# Tuning a nanobody against the tRNA-binding domain of methionine–tRNA ligase

The surface this nanobody covered was mostly β-strand, with a small hydrophobic patch bordered by polar and charged side chains. It belonged to the tRNA-binding domain of Methanoregula boonei methionine–tRNA ligase. The structures were computed rather than measured, so read every binding effect as a prediction.

Target sequence: DFSKVEIKTGKVLAAESIPKSSKLLKLQVDIGGETRQIVSGIAAFYKPDELVGKDVIVLTNLAPAKIFGVESNGMILAAGDAASLLTPLKPVEPGTKIR

Starting nanobody: ELQLVESGGGLVQAGGSLTVSCAASGFTLDDYIMHWSRQAPGKERELVATILDSGTTGYADTVKGRFTISRDNAKNTLYLQMNSLKPEDTAMYYCARREPGKRGKIYWGQGTQVTVSG

The two are predicted to dock like this:
């Protein structure tokens, strides 16, 4: 049921590698007046510096999780085995609802 | 009381340079993720540059190689050095703060206007 999922646009404020992990990045993502720390398995496909300022799609109503000892409060949506990140075709403010 | 006060904006000719500052009070700057964003008339606010509490920096593609974010912990002040300015850099520039490693609100300053002519 799509209505049970909360999905918003976000803007990547910061990204960095997680020590001793070749797969994970730690992201700080603005979702409209609130920032979420999100751990995402996209390090093989994206370098931290190319993500800063990019618009992403964030699943925002997940329970907090610890991944490799790091707290994650959301999920960045990506397509396929190459983790192609989803982004709006036209610019929108961070925190815009997906419907 | 938490305050972020930007200053140093002004009118600059294309190709010129300008530094904007953000004086912080009520918290220690290098305990937080700090960033600069900008908003031009009729456009959405866009991220410009970030400095993490660790000191690691990041830049939007539109400003890489031209802008430098830095901080001076003794003055509790964040800086944005802007070189090779273009008319499309014209915007209100905002300083912002986020708590590292947690969910938290973004705190914004009032902004300082940078206008690039030519």
């Amino acid at each position: 049921d799509f209505s049970k999922v909360e999905i918003k646009t976000g803007k990547v404020l910061a990204a960095e590698s997680i020590p001793k992990s070749s797969k994970l990045l730690k992201l700080q993502v603005d979702i409209g007046g609130e920032t979420r720390q999100i751990v995402s398995g996209i390090a093989a496909f994206y370098k931290p510096d190319e993500l800063v300022g990019k618009d992403v799609i964030v699943l925002t109503n997940l329970a907090p999780a610890k991944i490799f000892g790091v707290e994650s409060n959301g999920m960045i949506l990506a397509a396929g085995d190459a983790a192609s990140l989803l982004t709006p075709l036209k610019p929108v403010e961070p925190g815009t609802k997906i419907r | 009381e938490l305050q972020l006060v930007e200053s140093g904006g002004g009118l600059v000719q294309a190709g010129g340079s300008l530094t904007v500052s953000c004086a912080a009070s009520g918290f220690t700057l290098d305990d937080y993720i700090m960033h600069w964003s900008r908003q031009a008339p009729g456009k959405e606010r866009e991220l410009v540059a970030t400095i993490l509490d660790s000191g690691t920096t990041g830049y939007a593609d539109t400003v890489k190689g031209r802008f430098t974010i830095s901080r001076d912990n003794a003055k509790n002040t964040l800086y944005l050095q802007m070189n090779s300015l273009k008319p499309e850099d014209t915007a209100m520039y905002y300083c912002a703060r986020r708590e590292p490693g947690k969910r938290g609100k973004i705190y914004w300053g009032q902004g300082t206007q940078v206008t690039v002519s030519g």

Numbering runs sequentially along each chain, with no antibody scheme. All mutations were in the binder, and each mutant was built on and compared with the reference, the best design up to that point.

## CDR2 and the CDR3 tip

With L52R and K105M in place, predicted binding fell sharply. Binder Leu52 in CDR2 had rested against target Ala14 and Glu16, while Lys105 in CDR3 only grazed target Gly33 and Glu34. The mutant could not be placed reliably, leaving no new contacts to interpret. A long, charged arginine may have fitted poorly where leucine sat, but neither mutation was tested alone.

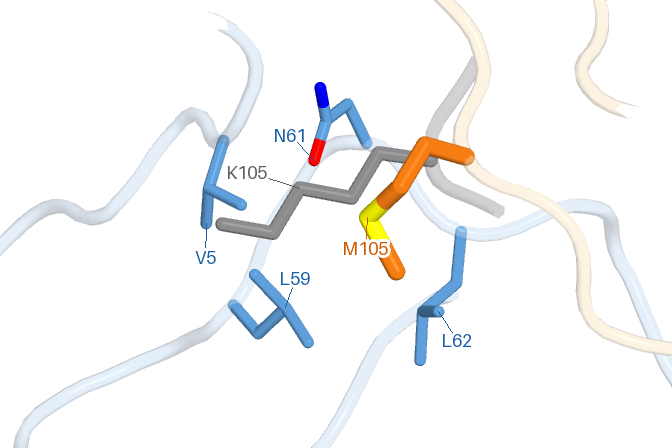
K105M near target Val5, Leu59, Asn61 and Leu62, with the old binder overlaid on the new pose (old side chain gray, new orange, target blue). Throughout, dashed lines are the polar contacts of just the one model drawn; the text follows the consensus of the predictions, so the two can differ.

For the R103Q and G104K mutant, modelled binding strength shrank. The binder docked differently, with Gln103 still beside target Arg36 but without arginine's salt bridge to target Glu34. Binder Lys104 lacked the backbone hydrogen bond that glycine had made with target Thr35. Either loss could have loosened the loop.

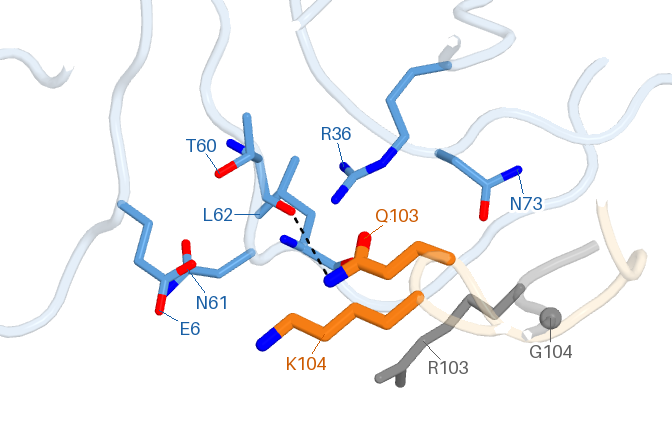
R103Q and G104K in overlaid poses, with target Glu6, Arg36, Thr60 and Asn73.

## CDR1 and CDR3

The Y32D and I33L pair was a predicted improvement on the reference. Binder position 32 had no lasting target contact as either residue. Next door, Ile33 had leaned on target Gln28, and Leu33 reached target Leu13 as well; binder Ile106 also gained contact with target Thr35. Leucine branches farther from the backbone, which may have suited the hydrophobic patch, though the two effects were not separated. Both mutations were carried forward.

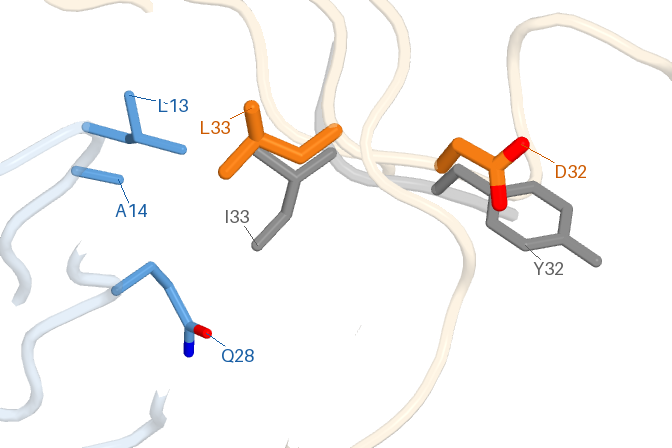
Y32D and I33L, with target Leu13, Ala14 and Gln28.

In this binder, R103P and I106T did not appreciably alter expected binding. In a different pose, binder residue 103 left the like-charged target Arg36 for target Pro64 and Asn73. Binder Thr106 hydrogen-bonded to target Glu34, replacing isoleucine's packing and its backbone bond to target Gly33. Gains and losses may have cancelled, and the reference stayed.

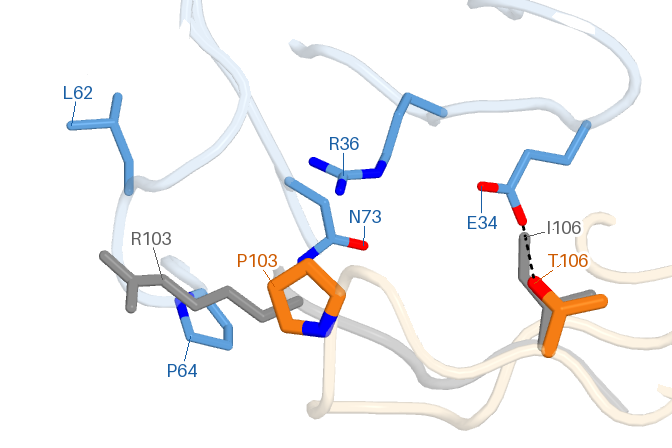
R103P and I106T in overlaid poses, with target Glu34, Arg36, Pro64 and Asn73.

In the K102R and R103P mutant, the computed hold on the target was about the same. Binder Lys102 had formed a salt bridge with target Glu71 and a backbone bond with target Gln37, whereas arginine only brushed Glu71 in the new pose. Binder Pro103 settled against target Arg36, Pro64 and Asn73, perhaps compensating. Neither mutation was kept.

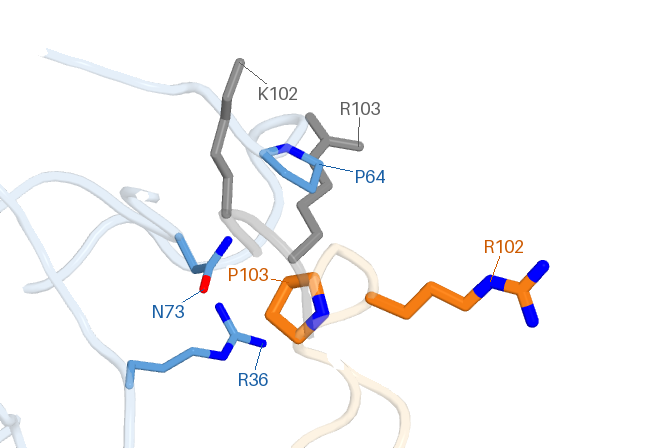
K102R and R103P in overlaid poses, with target Arg36, Pro64 and Asn73.

For R103Q with G104N, the predicted consequence for complex formation was probably a loss. The binder reoriented, its Gln103 bonding to the backbone of target Asn61 and Leu62. Its Asn104 bonded to target Arg36, but glycine's bonds to target Thr35 were gone. The new polar contacts may not have repaid that cost.

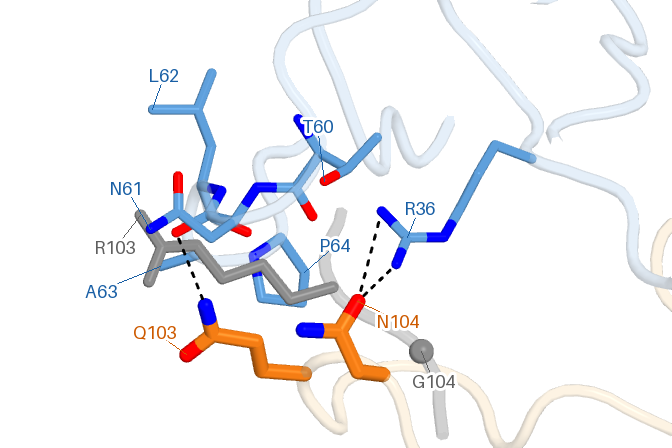
R103Q and G104N in overlaid poses, with target Arg36 and Thr60 through Pro64.

With L33I and R103P in place, modelled binding dropped steeply. The pose changed, and binder Ile33 lost target Leu13 and merely skimmed target Gln28 and Gln37, while binder Pro103 again met target Pro64 and Asn73. Since that proline had been tolerated in other pairs, the lost packing at position 33 was a plausible cause, at least in this combination.

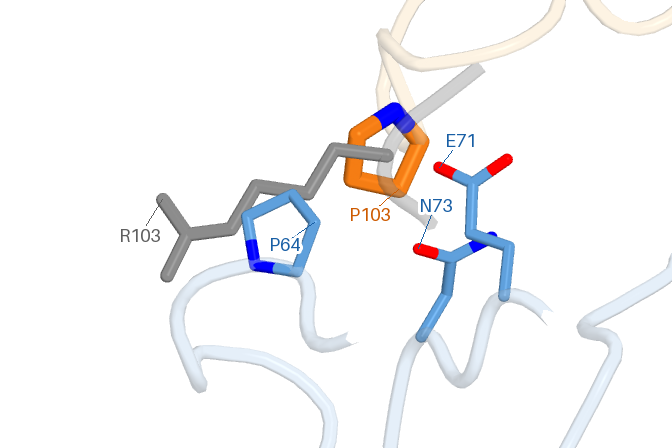
R103P in overlaid poses, with target Pro64, Glu71 and Asn73.

## Around target Thr35 and Glu16

For the P100V mutant, predicted binding strength grew. Binder Pro100 had made no consistent contact, whereas valine lay against target Thr35. The pose shifted, and binder Ser54 and Thr56 gained hydrogen bonds to target Glu16. Some contacts went, including binder His35 with target Leu13 and binder Arg98 with target Gln28. Removing proline's backbone constraint may have let the loops reseat. Val100 joined the reference.

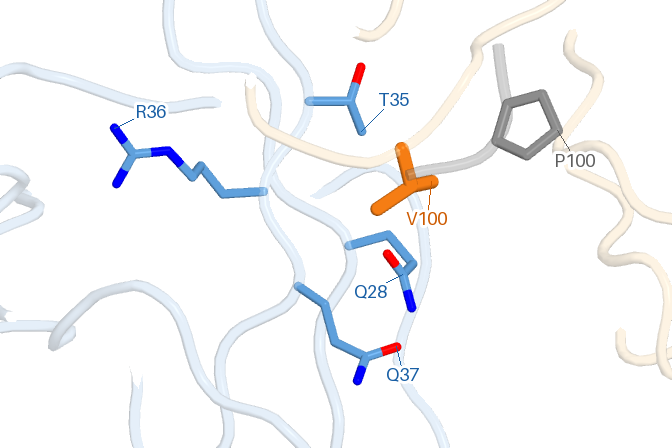
P100V in overlaid poses, with target Gln28, Thr35, Arg36 and Gln37.

The D31Y and G104S pair brought no real predicted change from the reference. Binder position 31 still had no stable partner. Binder Ser104 added a hydrogen bond to the backbone of target Thr35, but binder Arg98 stopped packing against that residue, possibly an even trade. The pair was dropped.

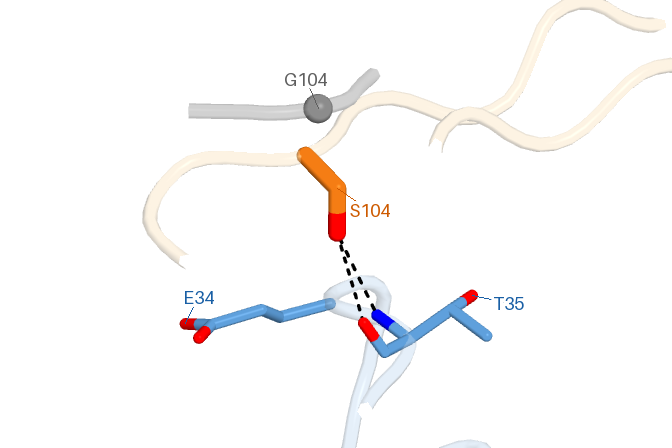
G104S, with target Glu34 and Thr35.

In this binder, S54I and V100N greatly reduced computed binding. Binder Ile54 had no hydroxyl to offer target Glu16, and as the pose shifted, binder Thr56 let go of it too. Binder Asn100 did not keep valine's contact with target Thr35. Two separate attachment points disappeared together, so neither mutation could take all the blame.

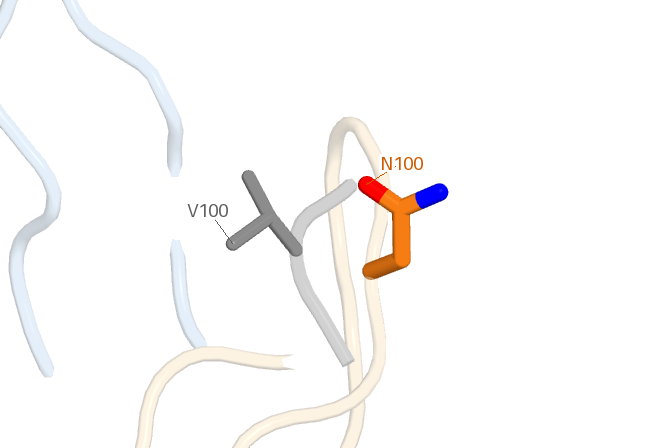
V100N in overlaid poses, with no target residue near enough to draw.

In the G101N and K102H mutant, the expected hold on the target was weaker. Binder Gly101 had bonded backbone to backbone with target Thr35; with asparagine there, both that bond and the packing of neighboring Val100 vanished. Binder position 102 made only glancing contacts either way. Glycine allows backbone angles that are harder for other residues, which may have mattered here.

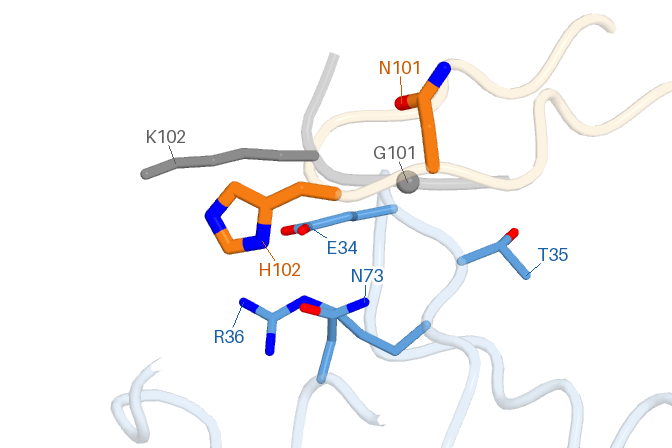
G101N and K102H, with target Glu34, Thr35, Arg36 and Asn73.

## Around target Leu13, Asp30 and Gly33

For L33I with K102R, the modelled effect on complex formation was negligible. Binder Ile33 kept target Gln28 but lost target Leu13, and binder Arg102 skimmed target Glu34 as lysine had. Leucine's extra contact therefore seemed dispensable in this background. The reference was retained.

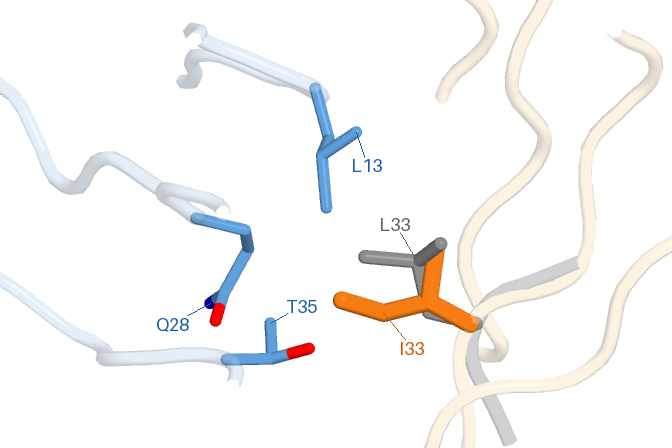
L33I, with target Leu13, Gln28 and Thr35.

With Y59L and R98S in place, predicted binding fell. Binder position 59 hardly reached target Asp49 and Val52 before or after. Binder Arg98 had lain against target Leu13 and formed a salt bridge with target Asp30, but the short, neutral serine held only target Thr35. The CDR2 bonds to target Glu16 also disappeared. Losing arginine's reach and charge was the likelier cause, though it was not isolated.

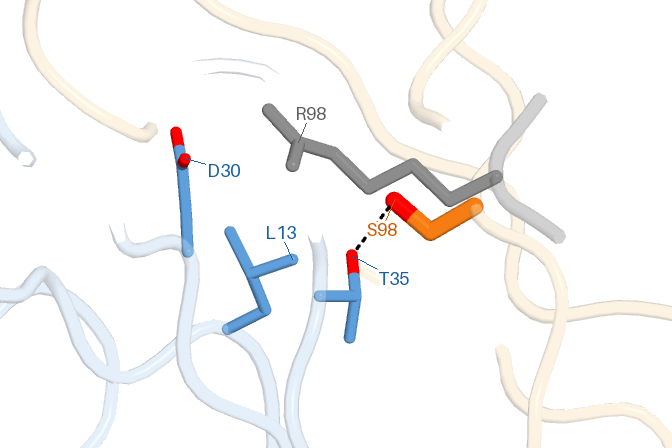
R98S, with target Leu13, Asp30 and Thr35.

For the G104S and I106V mutant, computed binding strength grew slightly. Binder Ser104 again bonded to the backbone of target Thr35, while binder Arg98 lost its packing there. Binder Val106 sat against target Gly33 just as isoleucine had. The contacts did not explain why this pair gained when the earlier G104S pair had not. Both mutations were kept.

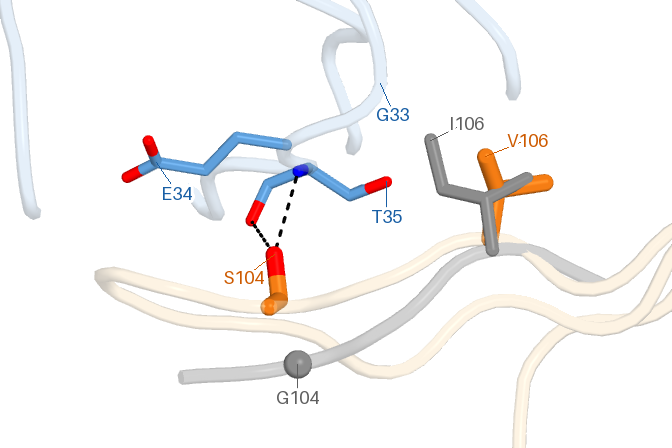
G104S and I106V, with target Gly33, Glu34 and Thr35.

## The whole interface

The best design carried Y32D, I33L, P100V, G104S and I106V. It was predicted to bind far better than the starting nanobody, with a confidently modelled interface.

Final nanobody: ELQLVESGGGLVQAGGSLTVSCAASGFTLDDDLMHWSRQAPGKERELVATILDSGTTGYADTVKGRFTISRDNAKNTLYLQMNSLKPEDTAMYYCARREVGKRSKVYWGQGTQVTVSG

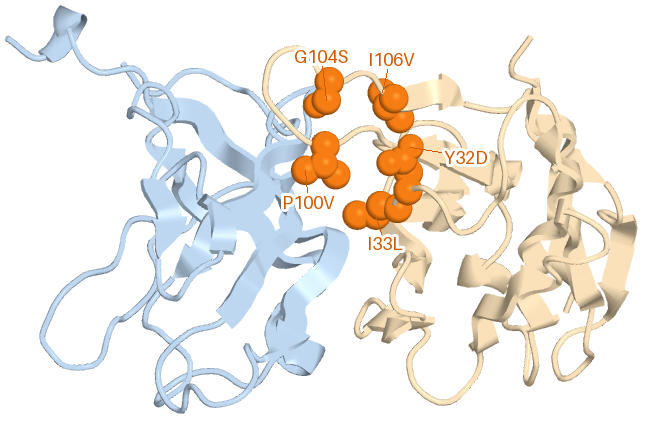
The final complex, with the target pale blue, the binder pale orange and side chains that differ from the start as orange spheres.

The predictions favored aliphatic cover for target Leu13 and Ala14, supplied by binder Leu33, Leu47 and Leu52, and small hydroxyl side chains at binder positions 54 and 56 for target Glu16. In CDR3, they favored a long, positive Arg98 for target Asp30, a compact, nonpolar Val100 and flexible Gly101 along target Thr35, and, more weakly, Ser104 paired with Val106. Binder Thr50, Asp61 and Lys64 added polar contacts but, like Leu47, were never varied.

The changes to avoid, all judged from paired mutations, were arginine at binder position 52, a hydrophobic residue at 54, a short side chain at 98, asparagine at 101, and lysine or probably asparagine at 104 alongside Gln103. Combining Ile33 with Pro103 was also strongly disfavored, and no mutant that docked in a wholly different pose improved predicted binding.